Side-chain preferences in a nanobody designed against GlpE

The target is the thiosulfate sulfurtransferase GlpE from Psychromonas.

Target sequence: MSTFKLIEIAETKQRLQSEEAILVDTRDQQSFAADHVKGAFNLNNDTLKEFVDAVEFETPVFVVCYHGNSSKGVAQYLAEQGYEDTYSVEGGMTLWRELFPVESEAKL

Starting nanobody, numbered sequentially along the chain: QLQLVESGGGLVQAGGSMRLSCAASGTIFLLVVGWHRQAPGKQRELVAKIYSIKTTYDDSVKGRFTISRDNTKNTVYLQMNSLKVEDTAVYYCAASTLRYESEAYWGQGTQVTVSS

Predicted complex (target, then binder):
Amino acid sequence: MSTFKLIEIAETKQRLQSEEAILVDTRDQQSFAADHVKGAFNLNNDTLKEFVDAVEFETPVFVVCYHGNSSKGVAQYLAEQGYEDTYSVEGGMTLWRELFPVESEAKL
Amino acid sequence: QLQLVESGGGLVQAGGSMRLSCAASGTIFLLVVGWHRQAPGKQRELVAKIYSIKTTYDDSVKGRFTISRDNTKNTVYLQMNSLKVEDTAVYYCAASTLRYESEAYWGQGTQVTVSS
Repeated sequence: MSTFKLIEIAETKQRLQSEEAILVDTRDQQSFAADHVKGAFNLNNDTLKEFVDAVEFETPVFVVCYHGNSSKGVAQYLAEQGYEDTYSVEGGMTLWRELFPVESEAKL
Repeated sequence: QLQLVESGGGLVQAGGSMRLSCAASGTIFLLVVGWHRQAPGKQRELVAKIYSIKTTYDDSVKGRFTISRDNTKNTVYLQMNSLKVEDTAVYYCAASTLRYESEAYWGQGTQVTVSS
């Protein structure tokens, strides 16, 4: 039975720096552009094919959303597609931006 | 088919700095992207690679070279500081999935020459 795991933000950051792993951000494009974790991939219906084509099932995948709720559903979906090591990041971007630096694509 | 184009190479004095760019024709940020170099008469060797935020460096360049990327430009950079004559080589950009690093897409290379 394929399922996801929960993970805290600090551990997610540490594993992204030490392992060959991917962070996906499931928020809308405007929220992603306003702030996101460096190197995160904005995953949505338009980018899902690109993700599946490029990211092997063995790759750890961490899923972040606004608050850590909807990322559970996306992490479960990925696990059911065959991704072997999937996580929902507790607290989402709301908590992440309070703990660690983030990047912006929008220039003000 | 993904195409990679290196730029930024040239002649520089020892102790100087140079920044190489690898521009891609498509999205490379889900891929492993690496800089490799080949000096005359030597085998091509990995210099630095990036996957997501994880970076890996050859021991000979640690502390002097930094790999980075710009998501908005589909571009990966190699910032080279404190250059040595031994860094003279053709520098190549390569991109692949993690499983198939041996089957990477390669650029044509850019010459870096460090003079004493």

All structures and binding changes described here are computed predictions, not laboratory measurements.

The first design carries K54F in the nanobody's CDR2 and is predicted to bind more weakly than the start. The original lysine lies against target residues Q17, S18, E19 and E20 and forms a hydrogen bond to the S18 backbone. Phenylalanine has neither a charge nor a side-chain hydrogen-bond donor, which may matter in this setting, but the variant cannot be placed reliably on the target. The start remains the current lead.

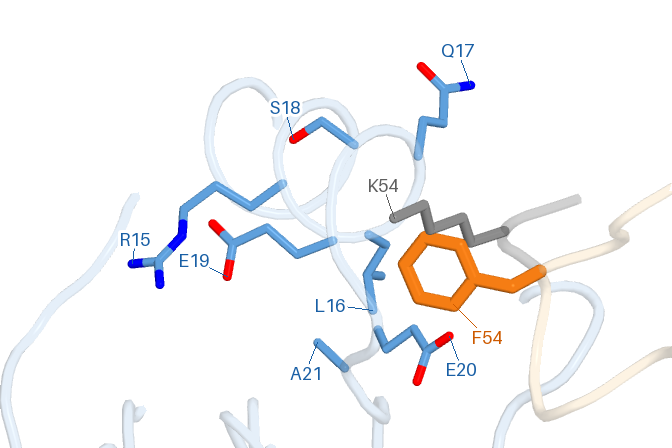
K54F beside target residues R15 to A21, with the old side chain in gray, the new one in orange and the target's residues in blue. These views use one predicted model apiece and draw its polar contacts as dashes; some don't hold up in repeat predictions, and the text doesn't count them.

With L30Y in CDR1, predicted affinity is lower. The leucine sits in a largely nonpolar patch made of the target's I22, F41, E50, F51, A54 and V55. Tyrosine is larger, more rigid and tipped with a hydroxyl, so it plausibly fits this patch less well, although there is no dependable structure to confirm it. Leucine stays.

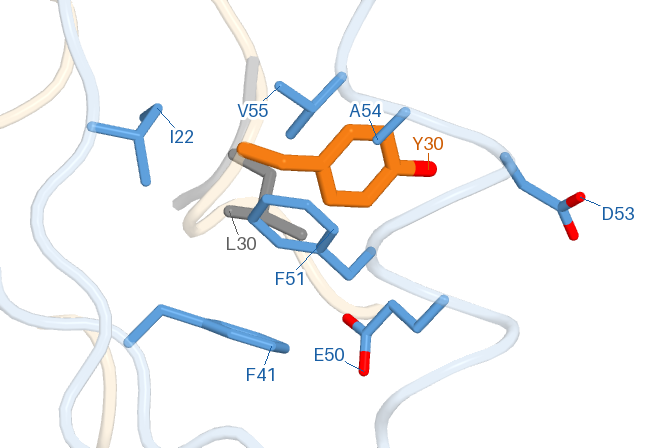
L30Y laid onto the starting pose, near target residues I22, F41, F51 and V55.

The CDR2 mutation Y51W is expected to hurt binding. In the current lead, the tyrosine rests on the target's E20, A21, I22 and T59. Tryptophan preserves aromatic character, yet leaves the nanobody's position uncertain. Its fused rings may be too broad for the space, and the mutation is dropped.

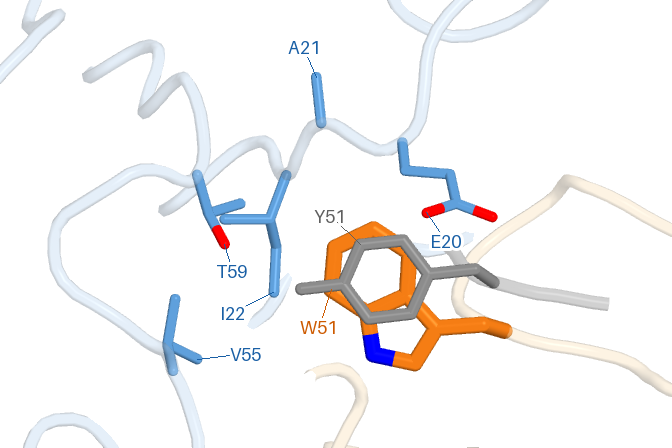
Y51W with target residues E20, A21, I22, V55 and T59.

In CDR3, R99Y makes predicted binding weaker. The arginine lies against target E56 and also hydrogen-bonds to it through the nanobody backbone. Tyrosine could offer the same backbone bond, so the likelier loss is the long, positive side chain beside an acidic residue. The variant has no well-defined binding mode and is set aside.

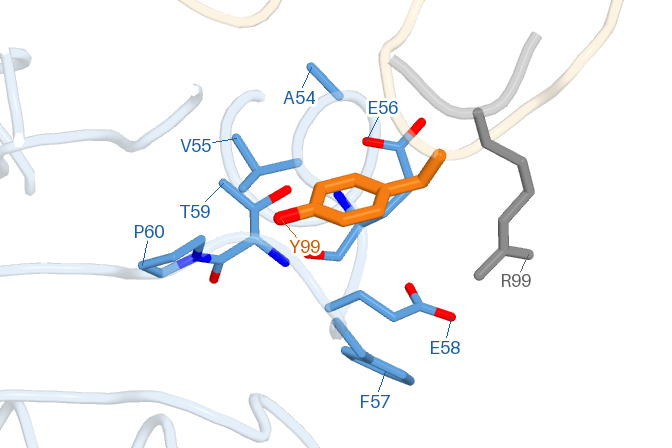
R99Y overlaid on the starting pose, alongside target residues A54 to P60.

The next design combines I53V in CDR2 with L98T in CDR3, and the modelled interface deteriorates. Nanobody I53 contacts the target's L16 and Q17, while L98 touches target E20 and makes a backbone hydrogen bond to target E56. Both replacements remove nonpolar surface, but the new contacts are uncertain, and this design alone cannot apportion the loss. The current lead is unchanged.

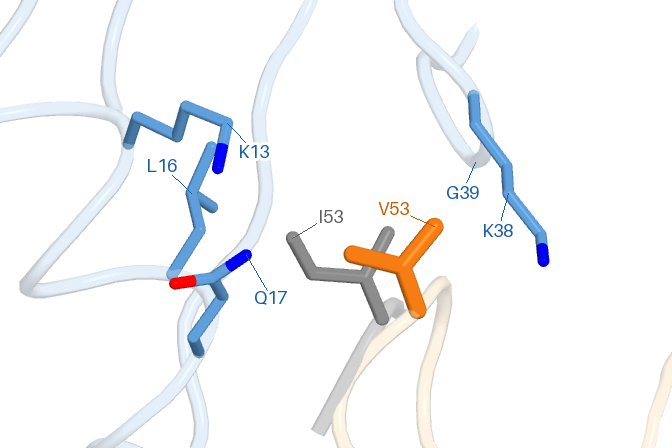
I53V from the double mutant, laid onto the starting pose near target residues L16, Q17 and K38.

R99H lowers predicted affinity. Histidine is shorter than arginine and mostly uncharged at neutral pH, so it is probably a poorer partner for target E56. As with tyrosine, no trustworthy arrangement of the complex emerges. The two results suggest that reach, flexibility or positive charge matters here, and arginine is retained.

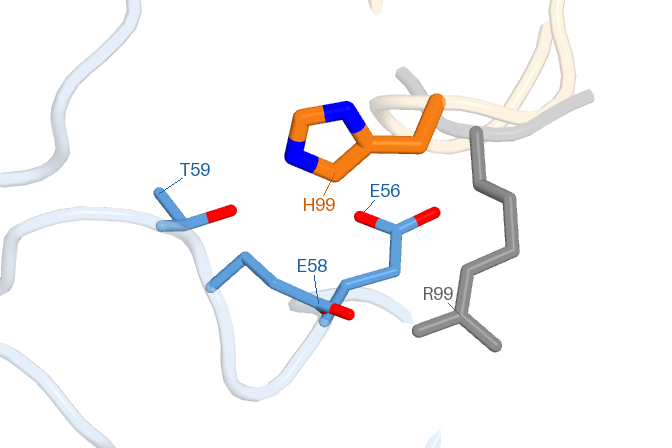
R99H superimposed on the starting pose, with target residues E56, E58 and T59.

Made alone, I53V gives a design predicted to bind more tightly. Valine keeps the contacts with L16 and Q17 on a target helix and adds one with K38 in a target loop, although nanobody Y51 loses touch with target T59. A shorter side chain gaining a neighbor suggests that CDR2 settles differently. This design becomes the current lead, and it points to L98T as the probable liability in the earlier pair.

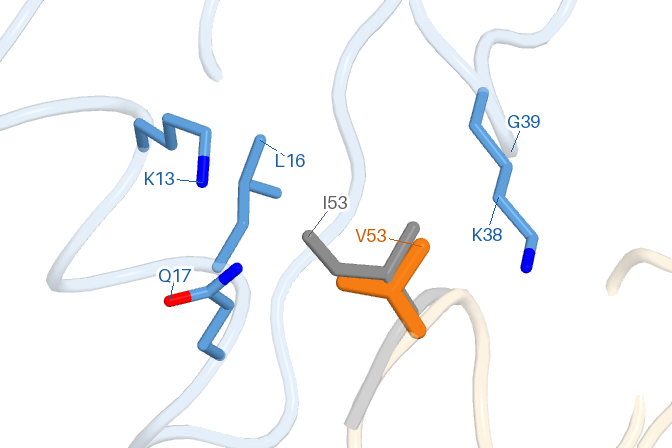
I53V among target residues K13, L16, Q17, K38 and G39.

When K54F is made on this new background, predicted binding is much weaker. The lysine again lies along target residues Q17 to E20, whereas the phenylalanine variant finds no convincing placement. With the rest of the nanobody as it stands, a flexible, positive side chain appears to suit this polar, acidic stretch better. The current lead keeps its lysine.

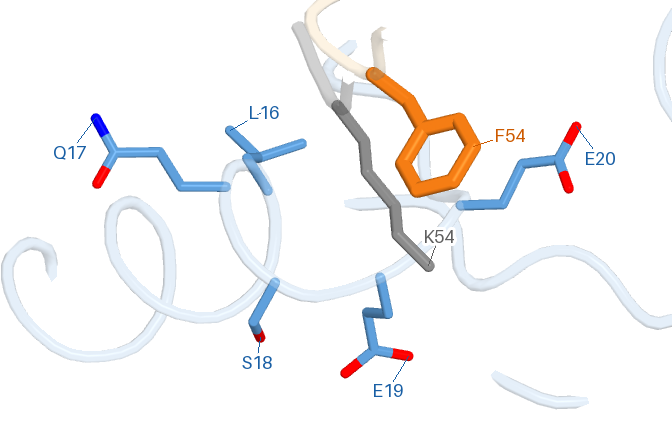
K54F in the V53 background, next to target residues L16 to E20.

F29V in CDR1 raises predicted affinity by a large margin. Both the old ring and the new valine contact target F41, and the only other difference is a lost salt bridge between nanobody R99 and target E58. These contacts do not explain the gain. A compact side chain may let CDR1 sit more comfortably, but that is conjecture. F29V joins I53V in the current lead.

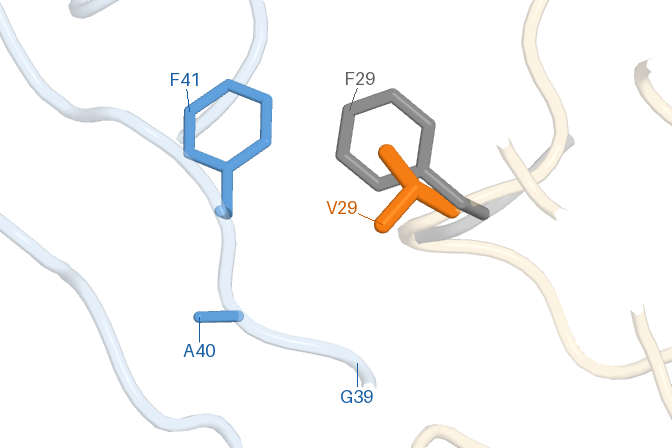
F29V beside target residues G39, A40 and F41.

A design with both V53W and K54F improves the modelled interface. Where valine touched the target's L16, Q17 and K38, tryptophan spreads over K13, L16, Q17, V37 and W96 and hydrogen-bonds to the K38 backbone. An indole suits such a site, offering a broad nonpolar face together with a donor. Nanobody F54 lies on target S18, E19 and E20, giving up the lysine's contact with Q17.

Elsewhere, nanobody S52 and R99 gain hydrogen bonds to the backbones of target A21 and V52, respectively, and nanobody L98 comes to rest on target E56. The nanobody's L30 and T72 lose their respective contacts with target V55 and E105. Tryptophan is a tempting explanation for the gain, but it is not tested alone, so the credit belongs to the pair. Both mutations are carried forward.

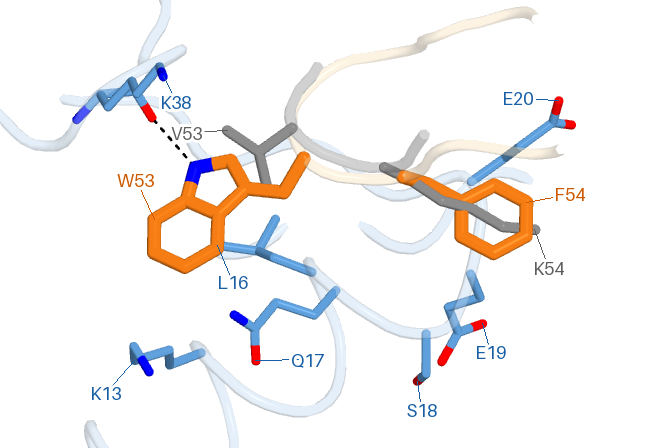
V53W and K54F with target residues K13, L16 to E20 and K38.

With Y51N, the nanobody is predicted to bind far more weakly. The tyrosine ring covers the target's E20, A21 and I22, a surface that a small, polar asparagine is unlikely to span, and the variant's placement is unreliable. Taken with the tryptophan result, this suggests a site sized for a single aromatic ring. Tyrosine is kept.

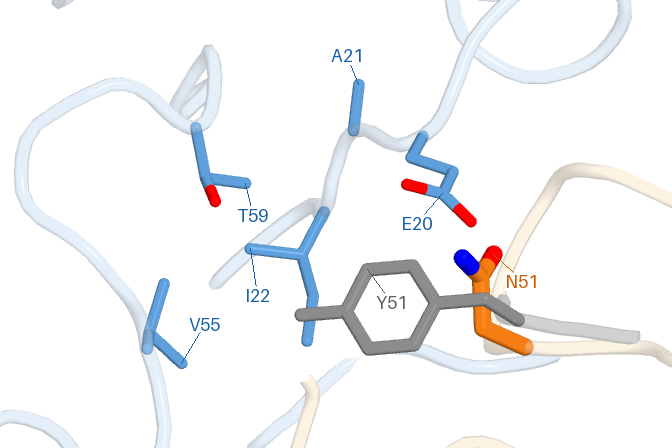
Y51N laid onto the current lead's pose, near target residues E20, A21 and I22.

Pairing L30Q with Y51N leaves predicted affinity far below that of the current lead. Polar amides replace both the leucine, which lies on target F41, E50, F51 and A54, and the tyrosine, which lies on target E20 to I22. No clear binding mode remains, and the pair is discarded. Because Y51N is so costly alone, this design says little about glutamine.

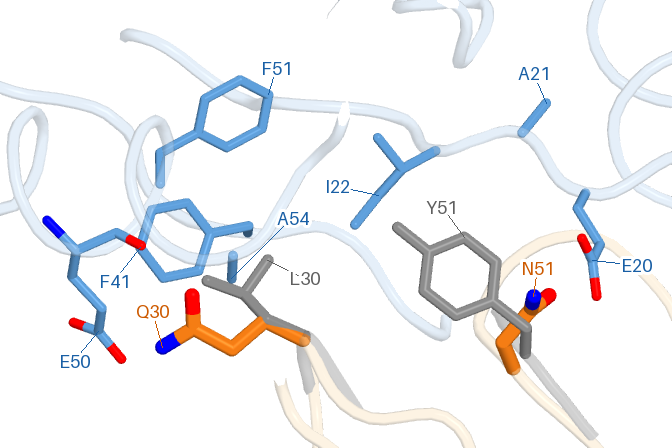
L30Q and Y51N overlaid on the current lead's pose, with target residues including E20, I22, F41 and F51.

L30Q by itself is expected to hurt binding severely. Glutamine is close to leucine in size, but its amide would face the rings of target F41 and F51, which offer little compensation for the water it must shed. That reading is an inference, since the variant's contacts cannot be assigned with confidence. Leucine remains, having outranked both an aromatic and a polar replacement.

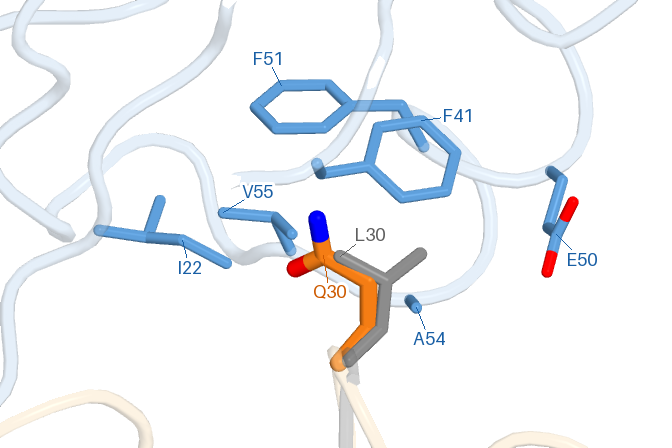
L30Q superimposed on the current lead's pose, near target residues F41, E50, F51 and A54.

F54A makes predicted binding much weaker. The alanine still touches target E19 and E20, and its backbone hydrogen-bonds to that of target L16, but the contact with S18 is gone. In CDR3, L98 no longer rests on target E56, and R99 trades hydrogen bonds to the backbones of target V52 and V55 for a salt bridge with E56. Nanobody L30 regains target V55. Position 54 seems to need more bulk than a methyl group, and phenylalanine stays.

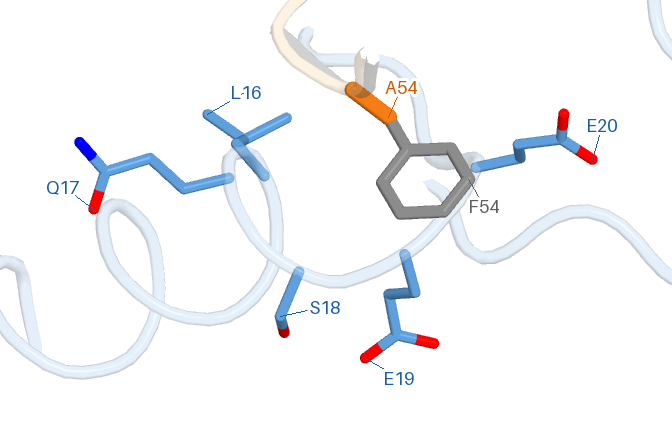
F54A alongside target residues L16 to E20.

Combining Y51F with F54K leaves predicted affinity about the same. Nanobody F51 keeps the tyrosine's contacts with target E20, A21 and I22, suggesting that the hydroxyl is dispensable. The lysine covers target S18 to E20, as phenylalanine did, and hydrogen-bonds to the S18 backbone. In CDR3, L98 gains contact with target T59 and R99 forms a main-chain hydrogen bond with target A54, but E101 approaches the like-charged target E20. Gains and losses may offset each other, and the current lead stands.

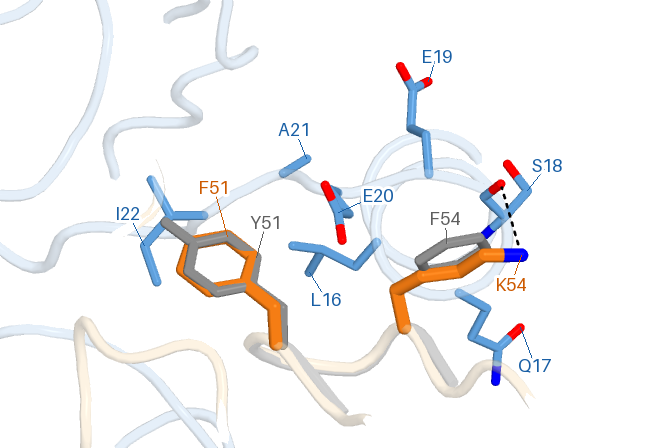
Y51F and F54K with target residues L16 to I22.

The CDR3 mutation E101K gives stronger predicted binding. In the current lead the glutamate has no consistent partner on the target, whereas the lysine forms a salt bridge with target E20, which also pairs with nanobody K49. The backbones of nanobody L98 and R99 both gain hydrogen bonds to the backbone of target A54, and L98 adds a contact with target T59. A complementary charge plausibly helps seat CDR3 on this acidic surface. The design becomes the current lead.

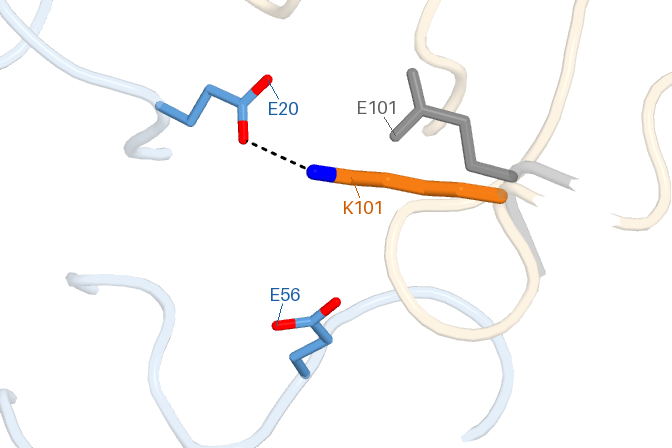
E101K with target residues E20 and E56.

With V29I and Y51F together, predicted binding is essentially unchanged. Isoleucine touches target F41 just as valine does, and phenylalanine matches the tyrosine's contacts with target E20, A21 and I22. Both positions appear to tolerate a close chemical relative, although neither mutation is isolated here. The pair is not adopted.

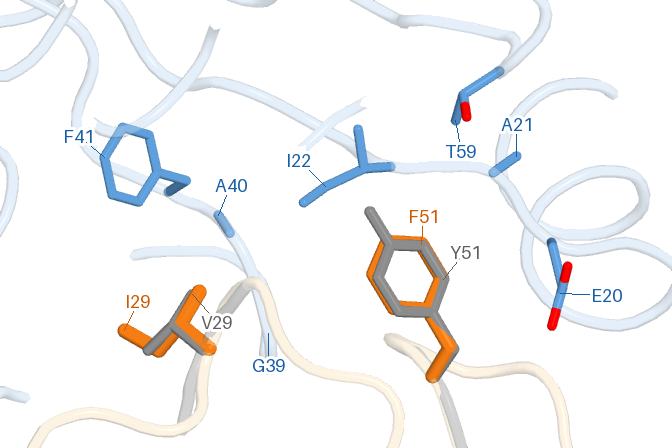
V29I and Y51F near target residues E20 to I22, G39 to F41 and T59.

The best design overall carries F29V, I53W, K54F and E101K relative to the start. Its predicted affinity is far higher, and its interface is modelled with confidence.

Final nanobody: QLQLVESGGGLVQAGGSMRLSCAASGTIVLLVVGWHRQAPGKQRELVAKIYSWFTTYDDSVKGRFTISRDNTKNTVYLQMNSLKVEDTAVYYCAASTLRYKSEAYWGQGTQVTVSS

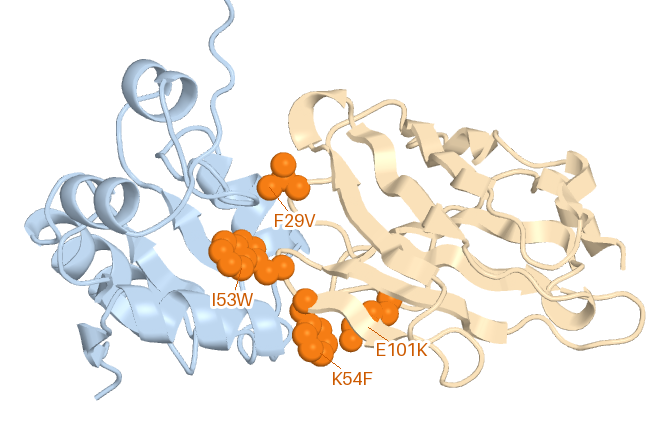
The whole final complex, with the target in pale blue, the nanobody in pale orange and the side chains that differ from the start as orange spheres.

Against GlpE, the predictions favor a binder that combines well-fitted nonpolar side chains with positive charge. In CDR1, they favor a compact valine or perhaps isoleucine over phenylalanine at position 29, and leucine at 30 against target F41 and F51. In CDR2, position 51 does best with a single aromatic ring over target E20 to I22, while S52 hydrogen-bonds to the adjoining target backbone. At 53, valine outranks isoleucine, and the best design uses tryptophan to reach from the target helix at K13 to Q17 across to V37, K38 and W96. Position 54 calls for a substantial side chain along target S18 to E20. Lysine serves, whereas phenylalanine fares well only in designs that also carry V29 and W53.

In CDR3, the predictions favor keeping L98 and R99 along target residues V52 to T59, with lysine at 101 joining nanobody K49 at target E20. The choices to avoid are tyrosine or glutamine at 30, tryptophan or asparagine at 51, alanine at 54, tyrosine or histidine at 99, and probably threonine at 98.